Minibinder mutations against a DinB-like protein

The target is a DinB-like domain-containing protein from Fictibacillus.

Target sequence: MTLNEEIRNEVLETVSNLTDDQLNEPEEKGRWSIMQTLHHLYLMERSVAIIVSNRLKSKITAPAERKPIDRTVDRSVKVSAPVFVVPTKKYMTLEKMKNKLEESRNELNKVAASANQEELKQKSYPHPVFGPMPLEQWIPFVGYHEKRHLEQIKEIRDKVVART

Starting binder, the initial baseline: MNFDKELTEEQELLFIDYYEIFNGNDDQEYGKYYIVGFYLDLKNGEKLITPEKVKEKYSEETVEEAFKEAKRLYDILKKKYN

Predicted starting complex, target first:
Amino acid sequence: MTLNEEIRNEVLETVSNLTDDQLNEPEEKGRWSIMQTLHHLYLMERSVAIIVSNRLKSKITAPAERKPIDRTVDRSVKVSAPVFVVPTKKYMTLEKMKNKLEESRNELNKVAASANQEELKQKSYPHPVFGPMPLEQWIPFVGYHEKRHLEQIKEIRDKVVART
Amino acid sequence: MNFDKELTEEQELLFIDYYEIFNGNDDQEYGKYYIVGFYLDLKNGEKLITPEKVKEKYSEETVEEAFKEAKRLYDILKKKYN
């Protein structure tokens, strides 16, 4: 089981016993709900799939050194996405969000499965903190990004459960 | 508003990515404002523009005009880079 699969399974398990109302409840003013956090994961994964797909089609090569992407889990450092993706504030059901997360995962997996492995190494895309990252690293980056937000989701979940 | 600024190849590729990311946004109106904000940043040197800042600075009419220009640029660049 890949890192991305393992982390996604834990995200879904963590939220599985909450109602849609609990998932959409804002924790505090200016903070994301669990649902907004899940939507952010969807938007990030979809963005990575688009970026990698577009760079694989480009003739431009830009080799880059591998980066310590595992540091993405460190919440004391604000690590921004390659594109600033802010989740919607609209109410959403868990069932709809699960369908979106499956869709973005399928898009990412399709890109990864069809990719030429040498091109993934020879092409890169800039990360705002790490600098240029090889495309091959952008795929597991999705897992580390989700792992970072999983801890945020667990914190909100514990507060919501304690209230009931 | 200056639509004539010539973009570097890297800026053109980033614009393609940004357009595709936000044109497929679930909230299509919000996605349009993200695209317009990024387009204006590239063309006019404006700082990163959120939909809120775009709405604050520009009328709906200006946003629609800028979005039409952004779509034209996207269509051109997509053909250029296949």

Every structure and every change in binding described here is computed, not measured.

What happens with N23K and K53E, at binder positions that make no lasting contact with the target? The pair is predicted to be neutral, and the baseline stays. Neither new side chain engages the target, which probably explains why the charge changes are tolerated.

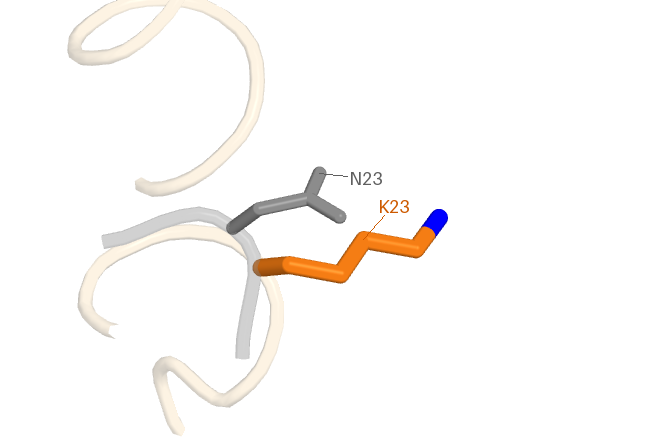
N23K, with the old side chain gray and the new one orange; target residues, blue in the close-ups, are too distant to appear here. Throughout, dashed lines are the polar contacts of just the one model drawn; only those that persist from model to model count as bonds in the text.

How does the binder fare with L13D and E20I in helix 1, where Leu13 grazes the target's Arg55, Ser58 and Ile60, and Glu20 hydrogen-bonds to target Asn54 and, through its backbone, Arg46? Predicted affinity decreases sharply, and no reliable binding pose emerges. Isoleucine cannot form a side-chain hydrogen bond, but either mutation could be responsible.

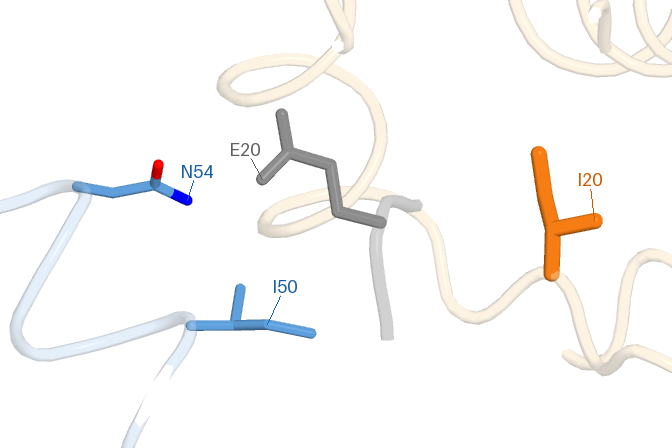
E20I overlaid on the baseline pose, beside target Ile50 and Asn54.

What about L14Q, N23F and D27E, when the binder's Leu14 rests against target Tyr125, Asn23 has no steady partner, and loop residue Asp27 brushes target Lys90? The modelled interface deteriorates severely, leaving the binder's placement uncertain. Polar glutamine may be a poor substitute for leucine against an aromatic ring, though its effect is not isolated.

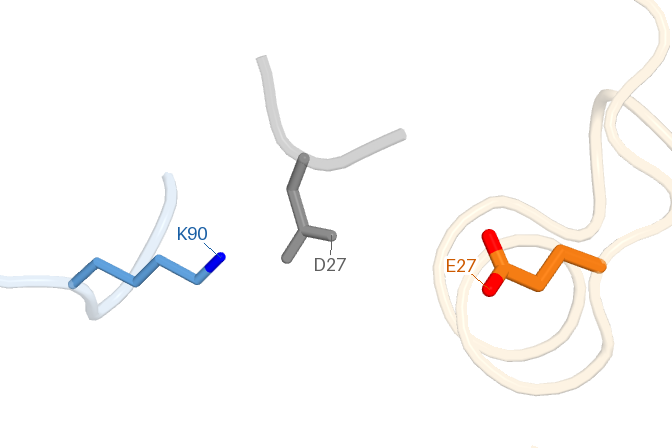
D27E overlaid on the baseline pose, with target Lys90.

Does the result differ with L14D and D27H, which replace the same neighbours of target Tyr125 and Lys90? This design is also expected to reduce affinity greatly and has no dependable pose. Both designs make position 14 polar, suggesting that it needs a hydrophobic side chain, but both also remove the binder's Asp27.

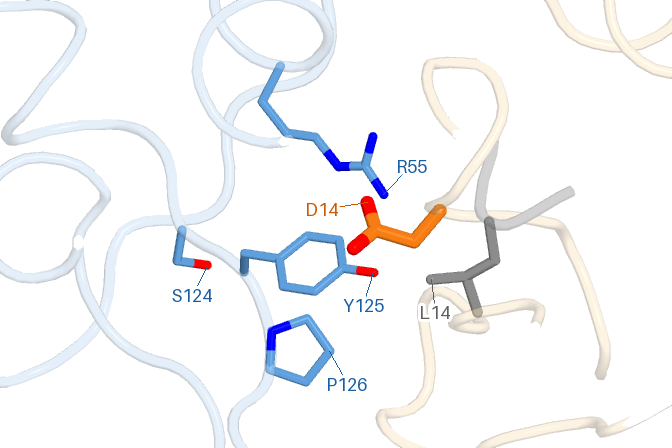
L14D on the baseline pose, with target Arg55, Ser124, Tyr125 and Pro126.

What do D17I and D27V do? In helix 1, the binder's Asp17 touches target Ile51, hydrogen-bonds to Asn54 and forms a salt bridge with Arg55, while binder Asp27 only skims target Lys90. The pair is predicted to be deleterious. Ile17 lies against target Ile51 and Asn54, and Val27 against target Leu43 and Thr88. That packing apparently does not repay the loss of position 17's polar bonds and of the hydrogen bond from binder Asp26 to target His39.

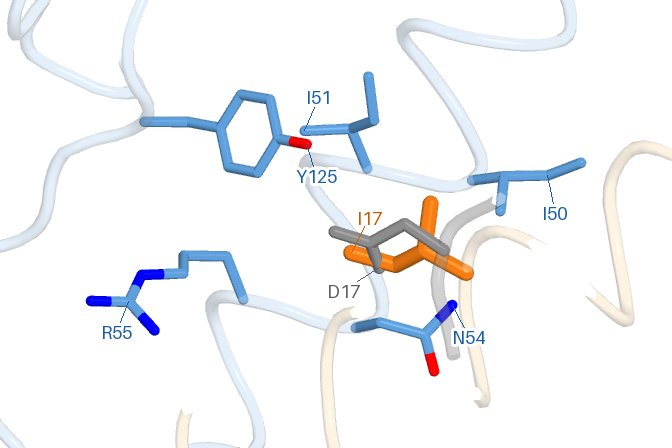
D17I among target Ile50, Ile51, Asn54, Arg55 and Tyr125.

What follows from N25D in the loop and V63I in helix 4, where neither original residue has a steady target partner? The modelled interface improves, and this design becomes the baseline. Asp25 meets target Tyr42 and forms a salt bridge with Lys100. The binder's Asp26 gives up its bonds to target His39 and Lys100, while Asp27 gains a salt bridge to target Lys96 and contact with Met92 and Lys100. Ile63 stays out of the interface, so the added negative charge near the lysines is the likelier cause, though it is not tested alone.

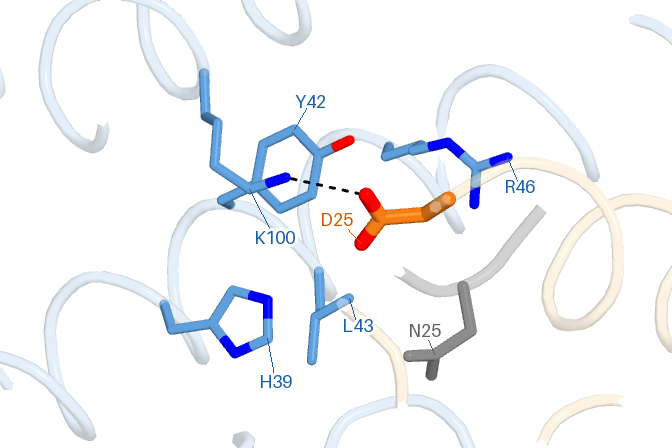
N25D with target His39, Tyr42, Leu43, Arg46 and Lys100.

How does helix 1 respond to L13E, D17Q and F22L? Its Leu13 now lies against target Arg55 and Ser58, Asp17 bonds to target Asn54 and Arg55, and Phe22 covers target Val83 and Phe84. Predicted affinity decreases. Glu13 hydrogen-bonds to target Ser58 and Gln17 to target Tyr125, but the Arg55 salt bridge disappears and Leu22 reaches only Phe84. Reduced hydrophobic packing may outweigh the new bonds, although the mutations' effects cannot be separated.

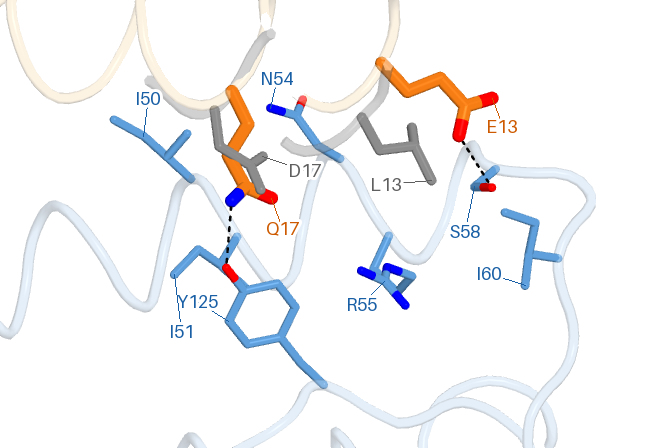
D17Q and L13E with target Ile50, Ile51, Asn54, Arg55, Ser58, Ile60 and Tyr125.

Do Q11E, E60K and D75E matter, given that none of these binder positions steadily touches the target? Together they are expected to reduce affinity. The new residues also lack target partners, yet the pose shifts. Binder Leu13, Phe22 and Asp25 lose contact with target Ser58, Val83 and Tyr42, respectively, while binder Tyr18 and Asp26 reach target Phe84 and Lys100. The contacts do not explain the shift.

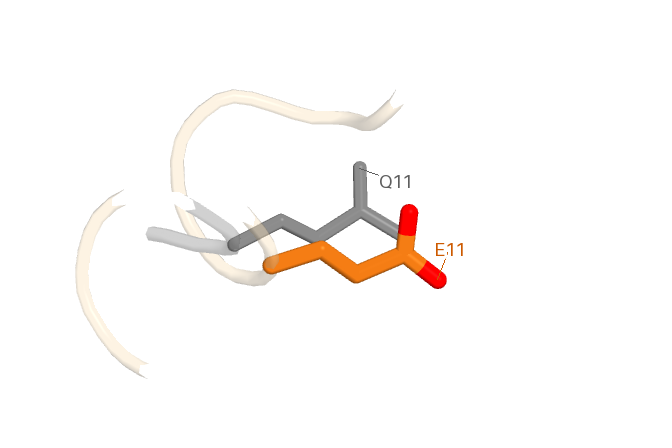
Q11E, with no target residue near enough to draw.

What is the effect of E9Y, D17K and Y34I, where Glu9 leans on target Ile60, Asp17 pairs with target Arg55, and Tyr34 in helix 2 meets target Val83? The combination is predicted to be strongly deleterious, with no trustworthy pose. Repulsion between the binder's Lys17 and the target's Arg55 is one plausible contributor.

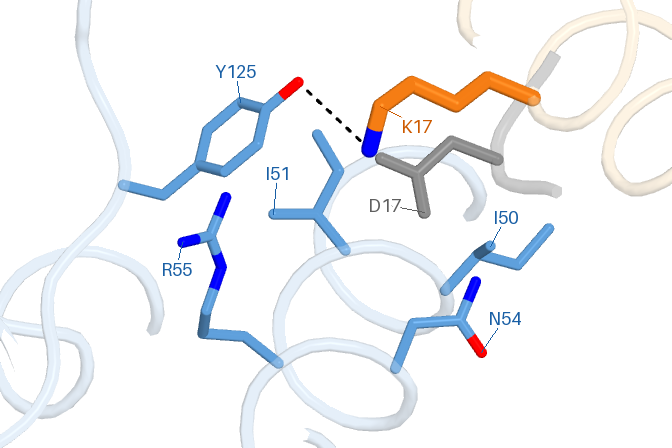
D17K with target Ile50, Ile51, Asn54, Arg55 and Tyr125.

What if the mutations are E9L, Y18I and E29D? The binder's Glu9 contacts target Ile60, Tyr18 grazes target Val83, and loop residue Glu29 rests on target Lys90. Predicted affinity decreases steeply, and the binder cannot be placed with confidence. Such modest original contacts offer no clear explanation.

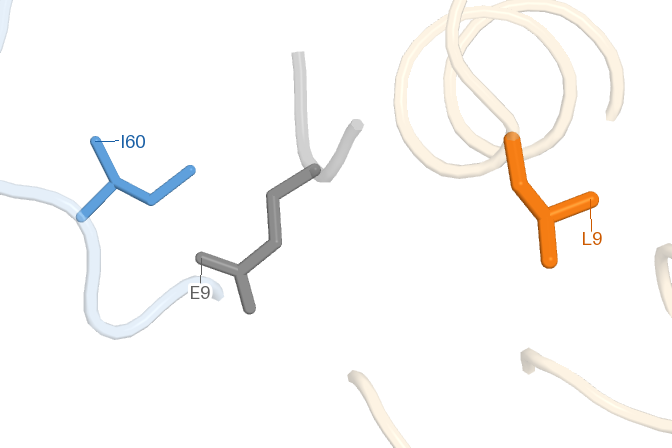
E9L overlaid on the baseline pose, beside target Ile60.

Where do L13Q, E20Y and F22Y lead? Leu13 sits against target Arg55 and Ser58, Glu20 engages target Arg46, Ile50 and Asn54, and Phe22 lies on target Val83 and Phe84. The modelled interface deteriorates greatly, and no convincing pose remains. A bulky ring at position 20 or a hydroxyl against the hydrophobic patch might fit poorly.

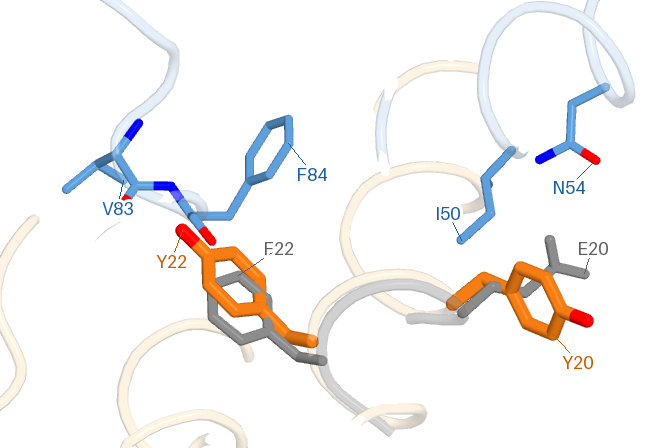
E20Y and F22Y with target Ile50, Asn54, Val83 and Phe84.

How about I16L, D17Q and Q28Y? Ile16 skims target Asn54, and Asp17 bonds to target Asn54 and Arg55. In the binder's loop, Gln28 touches target Leu43 and hydrogen-bonds to the backbone of Phe84. Predicted affinity increases, and these mutations join the baseline. Leu16 still only skims Asn54, Gln17 lies against target Ile51 and Asn54 and hydrogen-bonds to Tyr125, and Tyr28 bonds to the backbone of target Val83. The binder's Glu9 and Glu10 gain salt bridges to target Lys59 and Arg55, respectively, although Glu20 loses its bond to Asn54. Glu10 may thus take over the charge pairing of Asp17. Since D17Q also appears in a deleterious design, it cannot be credited alone.

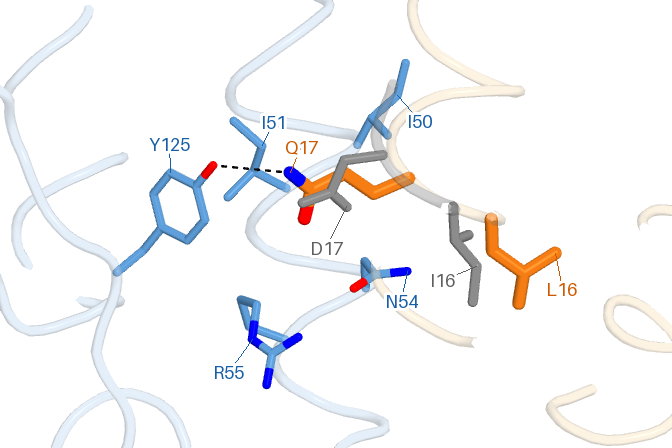
D17Q and I16L with target Ile50, Ile51, Asn54, Arg55 and Tyr125.

What comes of G24S, D27E and Y28D? Gly24 brushes target Arg46, Asp27 forms salt bridges with target Lys96 and Lys100 and a backbone hydrogen bond to Thr88, and Tyr28 bonds to target Val83. The design is expected to reduce affinity substantially. In a shifted pose, Asp28 pairs with target Lys90 and Lys96, but Ser24 and Glu27 have no steady partners, and the binder's Glu9 and Glu10 lose their salt bridges. The placement of the loop's negative charge seems to matter more than its amount.

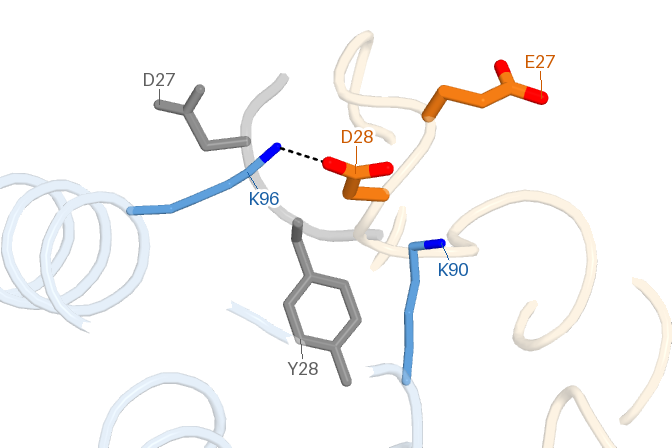
D27E and Y28D with target Lys90 and Lys96, the baseline binder overlaid on the new pose.

How do E20F, D25Q and D27V affect the complex? Glu20 contacts target Arg46 and Ile50, Asp25 bonds to target His39 and Lys100, and Asp27 pairs with target Lys96 and Lys100. They are predicted to be highly deleterious, and the pose becomes uncertain. Removing carboxylates that face a positively charged surface is a likely reason.

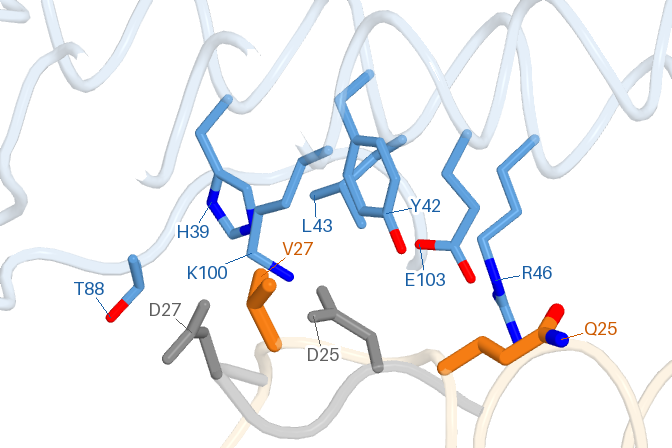
D27V and D25Q on the baseline pose, with target His39, Tyr42, Leu43, Arg46, Thr88, Lys100 and Glu103.

What happens with E10M, D27P and Y28N, where Glu10 engages target Arg55, Ser58 and Ile60, Asp27 holds target Thr88, Lys96 and Lys100, and Tyr28 bonds to target Val83? The modelled interface deteriorates severely, with no reliable pose. Neither methionine nor proline can keep the salt bridges, and proline may also distort the loop.

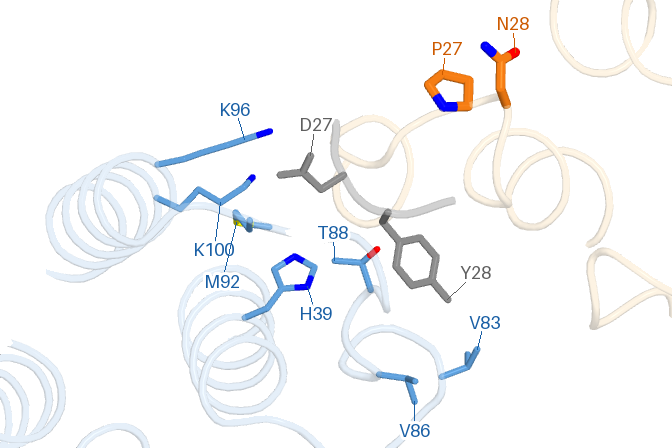
D27P and Y28N on the baseline pose, with target His39, Val83, Val86, Thr88, Met92, Lys96 and Lys100.

What do L16I, E20R and D26L change? Leu16 and Asp26 only graze target Asn54 and Lys100, respectively, while Glu20 rests on target Ile50 and bonds through its backbone to Arg46. Predicted affinity decreases sharply. Arg20 keeps the backbone bond but loses Ile50, and Ile16 and Leu26 make no lasting contact. An unfavorable approach of binder Lys78 to target Lys57 also disappears, so the contacts explain little of the drop. A less negative binder may suit this basic surface poorly.

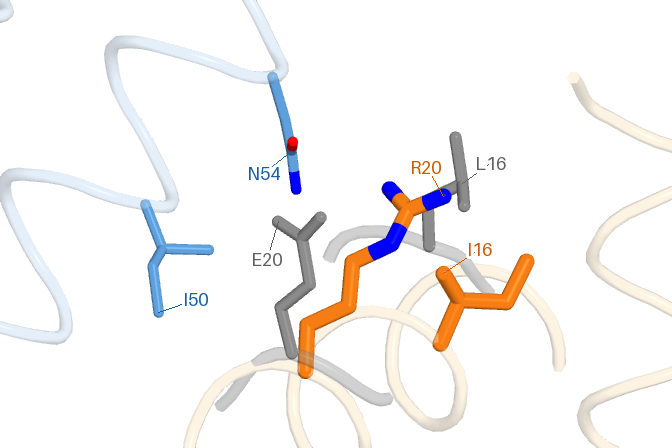
E20R and L16I beside target Ile50 and Asn54.

The best design overall carries I16L, D17Q, N25D, Q28Y and V63I. Its interface is modelled with confidence, and its predicted affinity is far higher than that of the start.

Final sequence: MNFDKELTEEQELLFLQYYEIFNGDDDYEYGKYYIVGFYLDLKNGEKLITPEKVKEKYSEETIEEAFKEAKRLYDILKKKYN

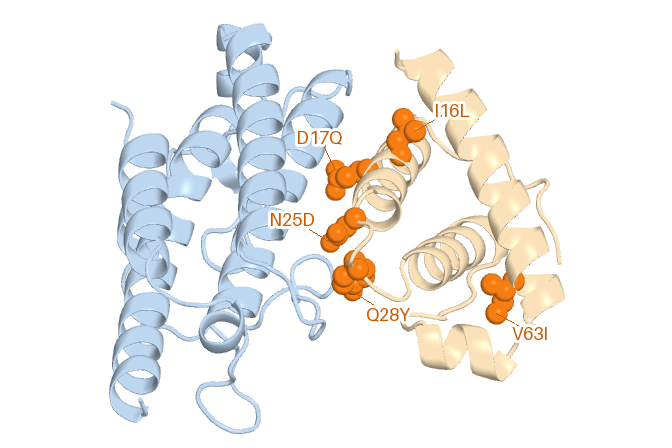
The final complex, with the target pale blue, the binder pale orange and the side chains that differ from the start as orange spheres.

What does this target want from a binder? The predictions favor a hydrophobic centre flanked by acidic residues. At the centre, the binder's Ile21, Phe22 and Tyr34 together cover target Ile50, Ile51, Val83 and Phe84. On one side, binder Asp25 and Asp27 present short carboxylates to target His39, Lys96 and Lys100. On the other, binder Glu9 and Glu10 pair with target Lys59 and Arg55. Binder position 17 appears to suit a hydrogen-bonding side chain, with glutamine favored in the company of Leu16 and Tyr28.

The predictions disfavor designs that make the binder's Leu13 or Leu14 polar, replace Glu20, put isoleucine or lysine at position 17, or remove or lengthen Asp27. Because these mutations all come in combinations, the overall pattern is better supported than any single preference.